# Designing a nanobody against an AsnC family regulator

Target: MNCVFVQIRCVPGTTYKVADEITLRELHSELYSTSGNFDLLLKLYVPDGVDIGKFINDNLLDIKGIERTLTTLTFKAF

Starting nanobody: QVQLVESGGGLVQAGGSLRLSCAASGSTLPPHLFGWYRQAPGKQRDFLAVIYLGGSTWYADSVKGRFTISRDNAKNTAYLQMNSLKVEDTAVYYCAALLDGPYMEEYWGQGTQVTVSS

Folding the sequences together gives this model.
Amino acid sequence: MNCVFVQIRCVPGTTYKVADEITLRELHSELYSTSGNFDLLLKLYVPDGVDIGKFINDNLLDIKGIERTLTTLTFKAF
Amino acid sequence: QVQLVESGGGLVQAGGSLRLSCAASGSTLPPHLFGWYRQAPGKQRDFLAVIYLGGSTWYADSVKGRFTISRDNAKNTAYLQMNSLKVEDTAVYYCAALLDGPYMEEYWGQGTQVTVSS
């Protein structure tokens, strides 16, 4: 399994609705609200051998209120 | 100690169905996810399906519409319902699970053979 982080920028006023939808799907291992250029930080595990971009697109990007995302792949946990 | 035990493999005619099971013994909490993979002789292992704790699923395009992953959290068990089986589906089928621990820990079963005859 691959650990990835997704930063999510939400349409103003929709952040908690977006967070609720992610929580209902229970895809995440961790989910936080954040300051700065993004509104949410999502930690999730993606199966090995899949297109991670397609996975994110199919599982997250249909949520209403998401303006943009930035996905960070990880290589090693210390 | 956590172990994954696959069952339900065997010989089936093309067009037939099988249901695979994967029991996560030794775990006190439901796994964060279960995944199913397969490996045919001389080929790389292929991803088939994943199911998360809340029931969200995602499938490889090659099996969409024919295979269905499910889970029973009370039994710490995942299932793979395989319909409209083809000779090309002949492989060893592996279950994987991601369990809570000091880190998220990955476990694999030993595999179960599925053979589809024409």

The target is an AsnC family transcriptional regulator from Pseudoruegeria sp. SK021, possibly just one domain of it. The site includes strand residues such as C3, S29, K43 and Y45, helix residues R25, K54, F55, D58 and N59, and loop residues such as M1, E26, L27, P47, D48 and V50. The binder meets it with its three variable loops, CDR1 to CDR3, and some framework. Numbering is sequential along each chain and follows no antibody scheme.

All structures and effects here come from computation and interface scoring, with no experimental measurement. Replacements are always in the binder, and each round starts from the running best and is compared with it.

## Round 1: W to R at position 58

The binder's W58, in CDR2, packs against the target's V50, K54 and F55 and hydrogen-bonds to its D58. With R here, predicted affinity is far lower.

The arginine keeps F55 and hydrogen-bonds to N59 and the R25 backbone, but loses V50, K54 and D58. The binder's S56 also gives up its bond to R25. A flexible, charged chain probably covers this largely nonpolar patch less well than a ring.

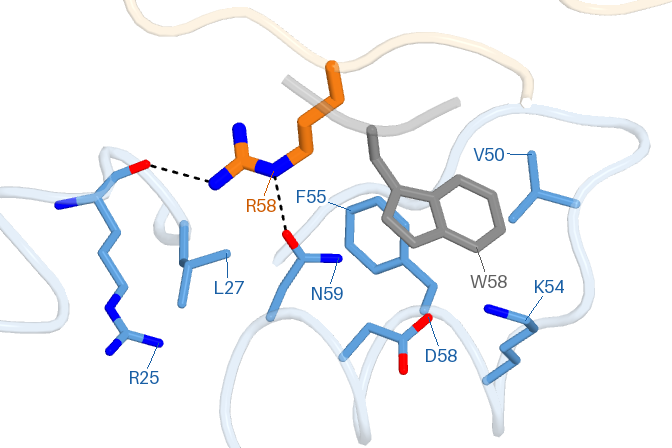
W to R at position 58 near target R25, V50, K54, F55, D58 and N59, with the old side chain gray, the new one orange and target residues blue. Dashes in these pictures mark polar contacts in a single prediction; the text counts only contacts that most of the models share.

## Round 2: W to Y at position 58

The same tryptophan, lying on target V50, K54 and F55, now becomes Y. The predicted effect is about neutral, so W stays.

Tyrosine packs on target V50, F55 and D58, without the K54 contact or the hydrogen bond. A smaller aromatic ring appears to be enough.

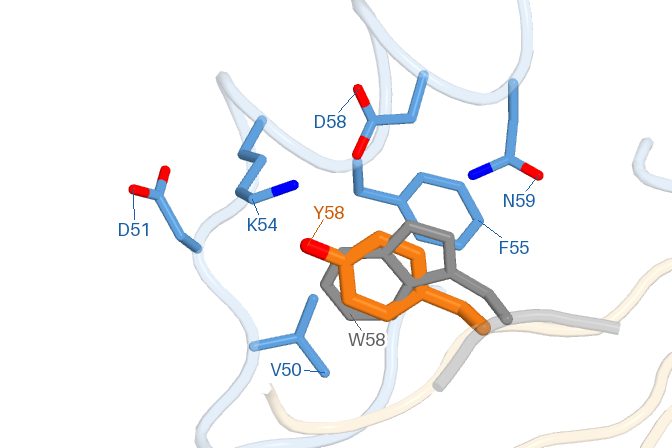
W to Y at position 58, with target V50, K54, F55 and D58.

## Round 3: L to E at position 29, L to I at 53, W to Y at 58

The binder's L29, in CDR1, has no lasting contact, L53 in CDR2 only grazes target E26, and W58 sits on the F55 patch. The design is level with the running best by the score and is not kept.

E29 and I53 are as peripheral as the residues they replace. Y58 does hydrogen-bond to target D58 this time, with no evident benefit.

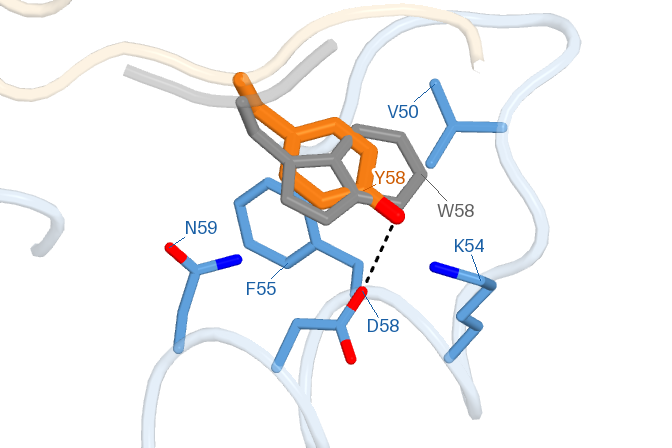
W to Y at position 58 beside target V50, K54, F55, D58 and N59.

## Round 4: G to K at position 54

The binder's G54, in CDR2, brushes target E26. The lysine variant is predicted to bind worse.

The new side chain packs on E26 without forming a salt bridge. Elsewhere, the binder's H32, D100 and M104 gain contacts with target Y45, S29 and C3, respectively. These gains do not explain the decline; perhaps the loop needs glycine's backbone freedom.

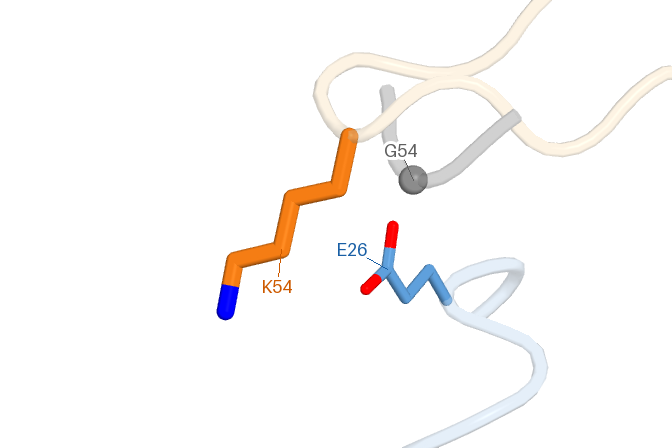
G to K at position 54, with target E26.

## Round 5: Y to M at position 52, S to E at 56, A to F at 96

In CDR2, Y52 packs on target L27 and F55 and hydrogen-bonds to the Y45 backbone, while S56 touches L27 and bonds to the R25 backbone. A96, in CDR3, scarcely reaches target M1. The predicted effect is strongly negative.

The model cannot place this binder reliably, so no new contacts can be read. Losing the tyrosine is a plausible cause, but the other replacements may contribute.

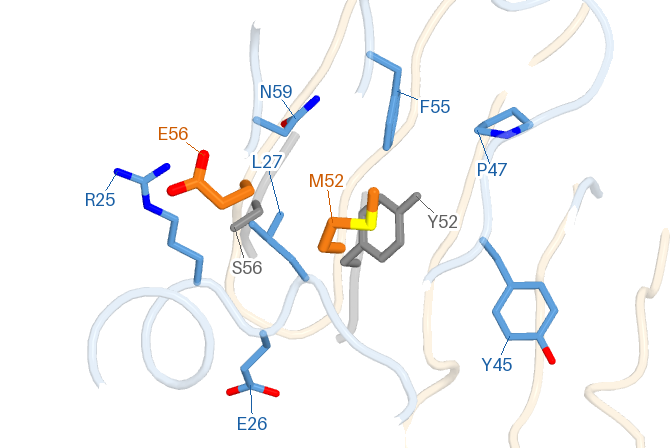
Y to M at position 52 and S to E at 56, with target R25, L27, Y45 and F55.

## Round 6: W to Y at position 58, Y to I at 103

W58 rests on the target's F55 patch, whereas Y103, in CDR3, makes no persistent contact. Predicted affinity is essentially unchanged, and neither replacement is retained.

Y58 again packs on target V50, F55 and D58. I103 stays off the target, which probably explains the tolerance there.

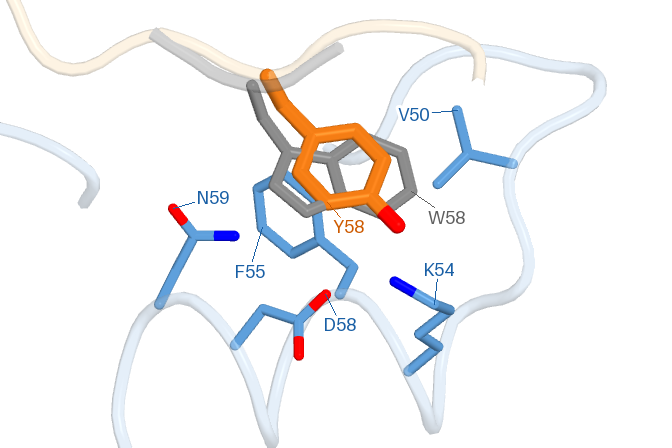
W to Y at position 58 among target V50, K54, F55, D58 and N59.

## Round 7: L to M at position 33, Y to M at 103

The binder's L33, in CDR1, packs on target M1, and Y103 has no regular partner. This pair is predicted to bind about as well as the running best, which stands.

M33 reaches target Y45 and P47 as well as M1, while M103 remains uninvolved. Touching more residues does not necessarily improve a prediction.

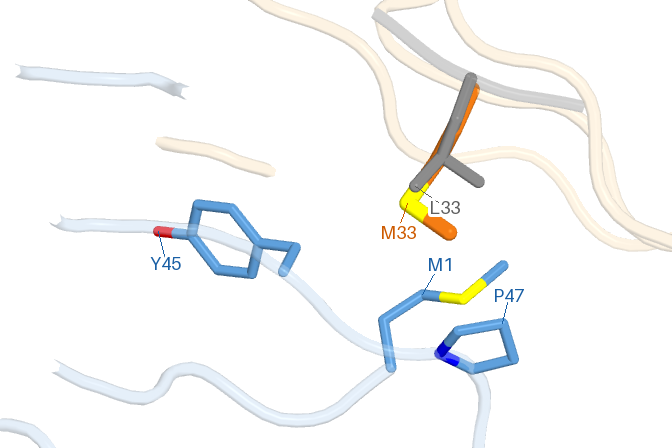
L to M at position 33, with target M1, Y45 and P47.

## Round 8: L to D at position 98

L98, in CDR3, packs against the ring of target Y45. The aspartate variant is inferior by the score.

D98 touches target M1 instead, although the binder's H32 picks up Y45 and its D100 bonds to S29. The likely cost is a lost hydrophobic contact, with a charge left in nonpolar surroundings.

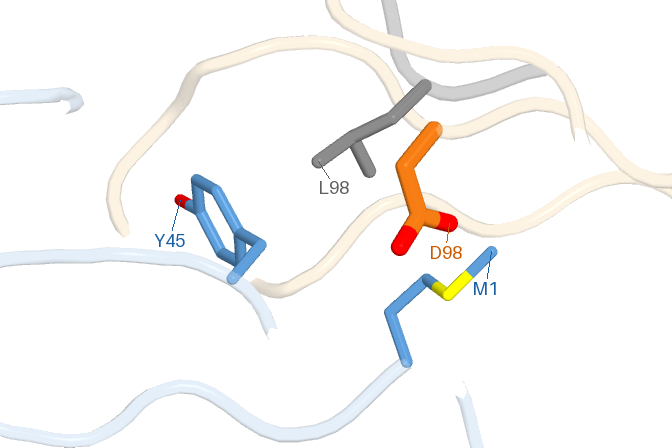
L to D at position 98, with target M1 and Y45.

## Round 9: L to I at position 33, Y to D at 52, A to P at 96

L33 packs on target M1, A96 hardly touches it, and Y52 links target L27, F55 and the Y45 backbone. Together, the replacements are predicted to bind far worse.

No trustworthy binding arrangement emerges. Aspartate cannot supply the tyrosine's ring, and proline may distort the start of CDR3, but the causes cannot be separated.

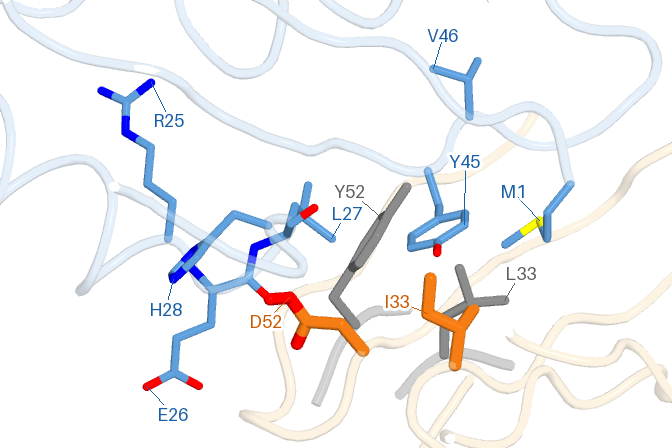
Y to D at position 52 and L to I at 33, with target M1, E26, L27 and Y45.

## Round 10: V to I at position 50, Y to G at 52, S to P at 56

The binder's V50, in CDR2, packs on target P47. Y52 and S56 share target L27, and each bonds to the target's backbone. Predicted affinity is much lower.

I50 adds M1 and P56 packs on R25 and L27, but G52 merely skims E26 and L27. Both original backbone bonds disappear. New ones, from binder H32 to target H28 and binder G54 to target E26, apparently cannot compensate.

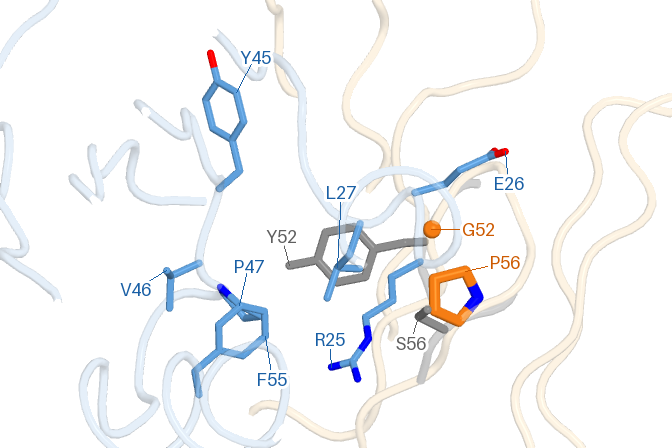
Y to G at position 52 and S to P at 56, with target R25, E26, L27, Y45 and F55.

## Round 11: W to K at position 58

Lysine replaces the tryptophan that covers target V50, K54 and F55 and bonds to D58. By the score, the result is far inferior.

The lysine keeps F55 and forms a salt bridge with D58, but loses V50 and lies near the target's positive K54. As with arginine, a polar gain seems a poor trade for aromatic packing.

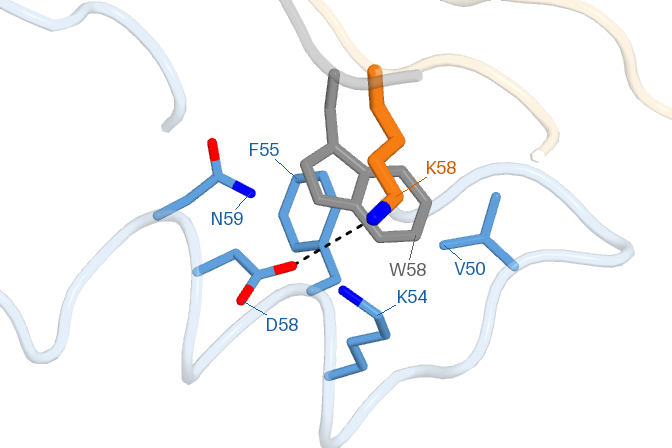
W to K at position 58, with target V50, K54, F55 and D58.

## Round 12: L to V at position 33, Y to F at 52

L33 contacts target M1, and Y52 combines packing on L27 and F55 with its bond to the Y45 backbone. The predicted effect is large and negative.

V33 and F52 keep the same packing partners, but phenylalanine has no hydroxyl and the bond is gone. This suggests that the hydroxyl matters, though the shorter V33 may share the blame.

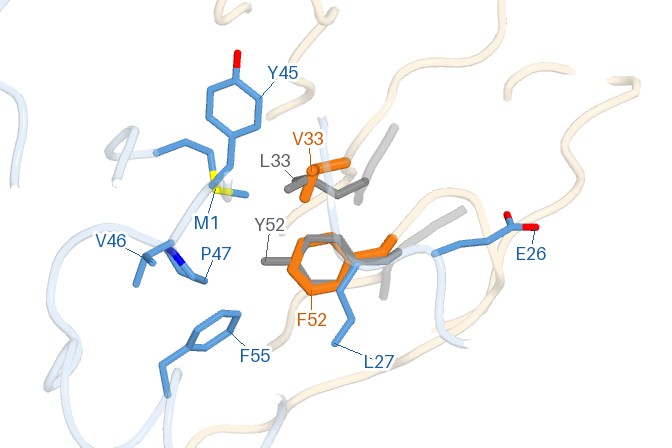
Y to F at position 52 and L to V at 33, with target M1, L27, Y45 and F55.

## Round 13: E to Y at position 106

E106, in CDR3, hydrogen-bonds to the backbone of target M1 while lying near the like-charged D48. With Y, the design is predicted to bind worse.

Y106 only packs on M1, and the binder's H32 loses target S29. The hydrogen bond appears to be worth more than relief from the repulsion.

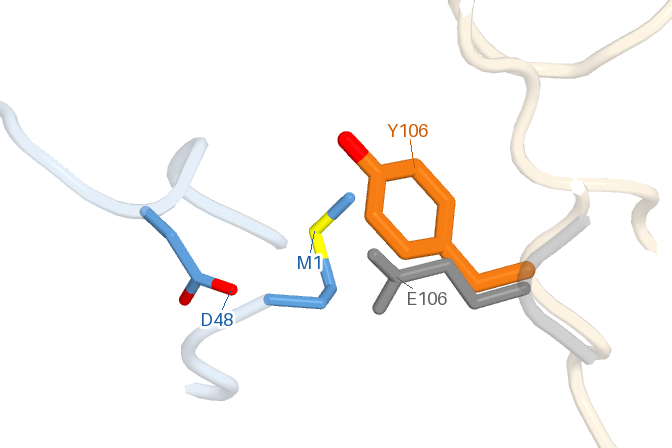
E to Y at position 106, with target M1 and D48.

## Round 14: S to G at position 56

The binder's S56 packs on target L27 and bonds to the R25 backbone. The glycine variant is predicted to bind better and becomes the running best.

G56 makes a backbone-to-backbone hydrogen bond with target E26, and the binder's H32 gains Y45. Removing the side chain probably lets CDR2 settle against the target's loop.

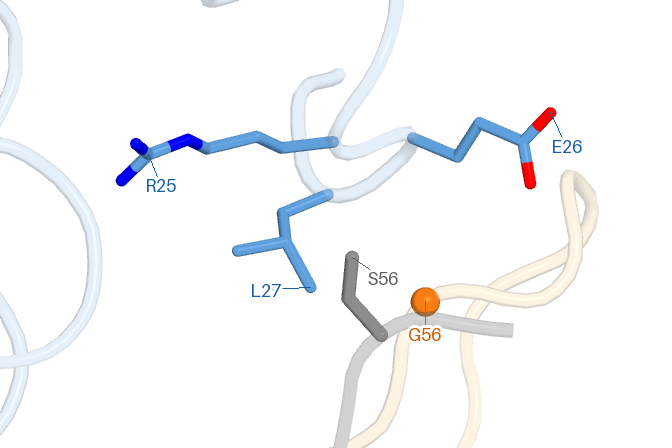
S to G at position 56, with target R25, E26 and L27.

## Round 15: L to I at position 98, E to Y at 106

In the running best, L98 packs on target M1 and Y45, and E106 bonds to the M1 backbone. Predicted affinity is lower for this pair.

Both new residues pack only on M1. The tyrosine was unfavorable alone, so isoleucine's share is unclear, although it loses Y45 just as aspartate did.

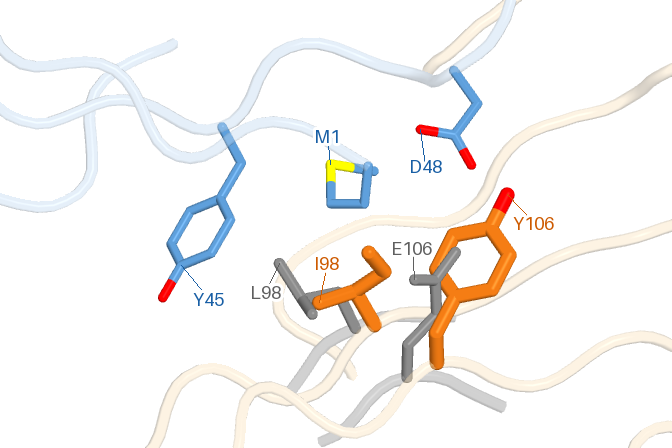
E to Y at position 106 and L to I at 98, with target M1, Y45 and D48.

## Round 16: Y to N at position 52

Y52, which packs on target L27 and F55 and bonds to the Y45 backbone, is now replaced alone. The design is predicted to bind much worse.

N52 touches target E26 and bonds to its backbone, abandoning the tyrosine's partners. The binder's W58 also loses target K54, and L98 loses M1. The position seems to need both a ring and a polar tip with enough reach.

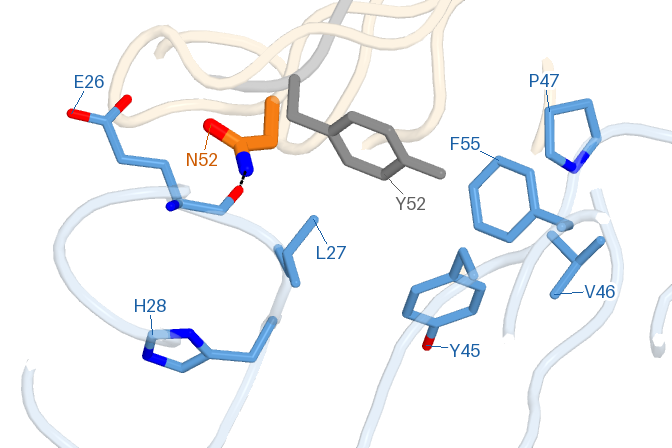
Y to N at position 52, with target E26, L27, Y45 and F55.

## Round 17: P to I at position 30, W to Y at 58

The binder's P30, in CDR1, has no stable contact. W58 packs on target V50, K54, F55 and D58 and bonds to D58. This design is superior by the score, and both replacements carry forward.

Y58 keeps the hydrogen bond and exchanges K54 for N59, while I30 stays off the target. Since Y58 was neutral earlier, the gain could reflect its pairing with G56 or a change in CDR1 shape. The contacts do not settle it.

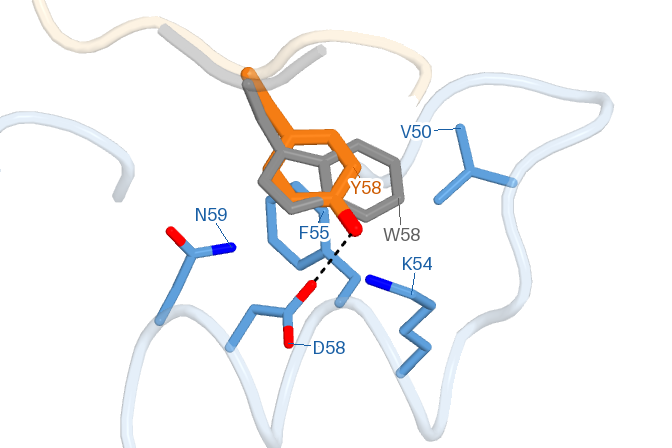
W to Y at position 58 next to target V50, K54, F55, D58 and N59.

## Round 18: L to E at position 29, L to I at 53, M to R at 104

The binder's L29 and L53 make no steady contacts, and M104, in CDR3, packs on target C3 and Y45. The predicted effect is positive, and all three enter the running best.

R104 keeps both partners, adds target A77 and hydrogen-bonds to T74. Arginine can pack along its stem while bonding at its tip. It is the likeliest contributor, since E29 and I53 remain out of contact, but it is not tested alone.

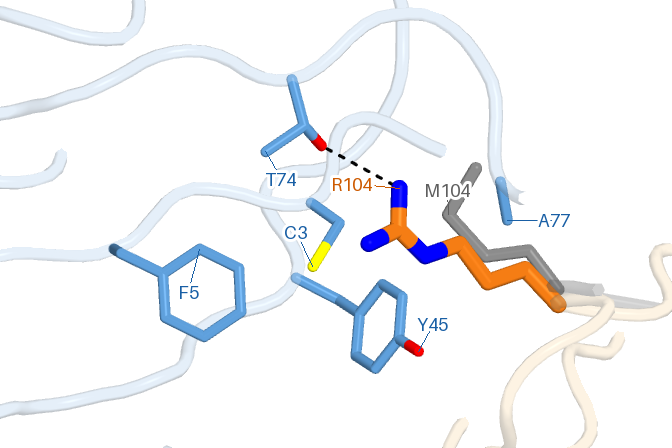
M to R at position 104, with target C3, F5, Y45, T74 and A77.

## Round 19: Y to T at position 52, D to S at 100, R to Q at 104

Y52 now packs on target L27, Y45 and F55 and keeps its backbone bond. D100, in CDR3, bonds to target S29 and Y45 and forms a salt bridge with K43, despite nearby E30. R104 spans target C3, Y45, T74 and A77. Predicted affinity is far lower with these replacements.

T52 holds L27 and bonds to the E26 backbone, S100 loses regular contact, and Q104 retains only Y45. A new salt bridge from binder D61 to target K54 seems unable to offset losses at all three positions.

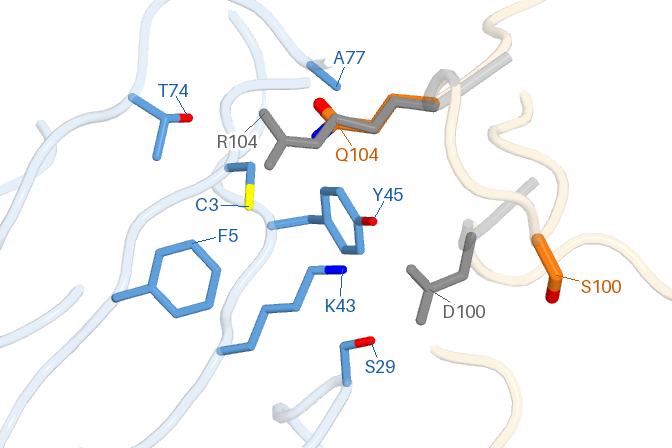
R to Q at position 104 and D to S at 100, with target C3, S29, K43, Y45, T74 and A77.

## The final design

The overall best comes from round 18. It carries E29, I30, I53, G56, Y58 and R104, has a confidently modelled interface, and is predicted to bind far better than the starting nanobody.

Final sequence: QVQLVESGGGLVQAGGSLRLSCAASGSTEIPHLFGWYRQAPGKQRDFLAVIYIGGGTYYADSVKGRFTISRDNAKNTAYLQMNSLKVEDTAVYYCAALLDGPYREEYWGQGTQVTVSS

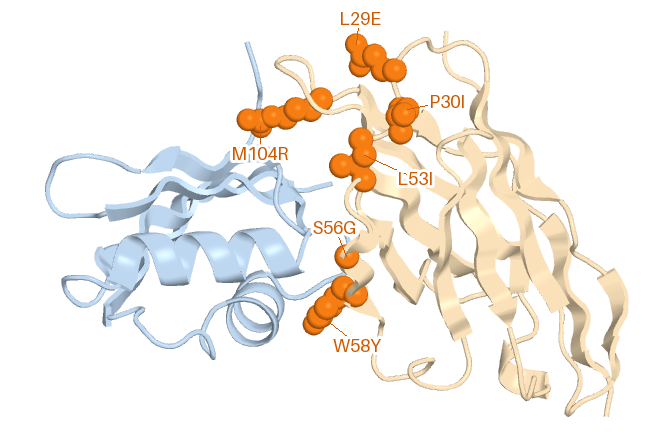
The final complex, with the target pale blue, the binder pale orange and side chains that differ from the start as orange spheres.

## What this target wants from a binder

In CDR2, the predictions favor tyrosine at position 52, with its ring on target L27 and F55 and its hydroxyl at the Y45 backbone. They favor an aromatic W or Y at 58, over target V50 and F55, and glycine at 56, beside the E26 backbone. Framework Y37 and F47 complete this side of the modelled interface at target D48 and P47.

In CDR3, they favor leucine at 98 against target Y45 and glutamate at 106 for the M1 backbone. Arginine at 104, reaching target T74, and aspartate at 100, paired with K43, also belong to the best design, though neither is tested in isolation.

The predictions argue against removing the binder's Y52, placing K or R at 58, adding lysine at 54, putting aspartate at 98, or trading E106 for tyrosine. Extra contacts elsewhere, even salt bridges, do not make up for lost aromatic packing and backbone hydrogen bonds in these models.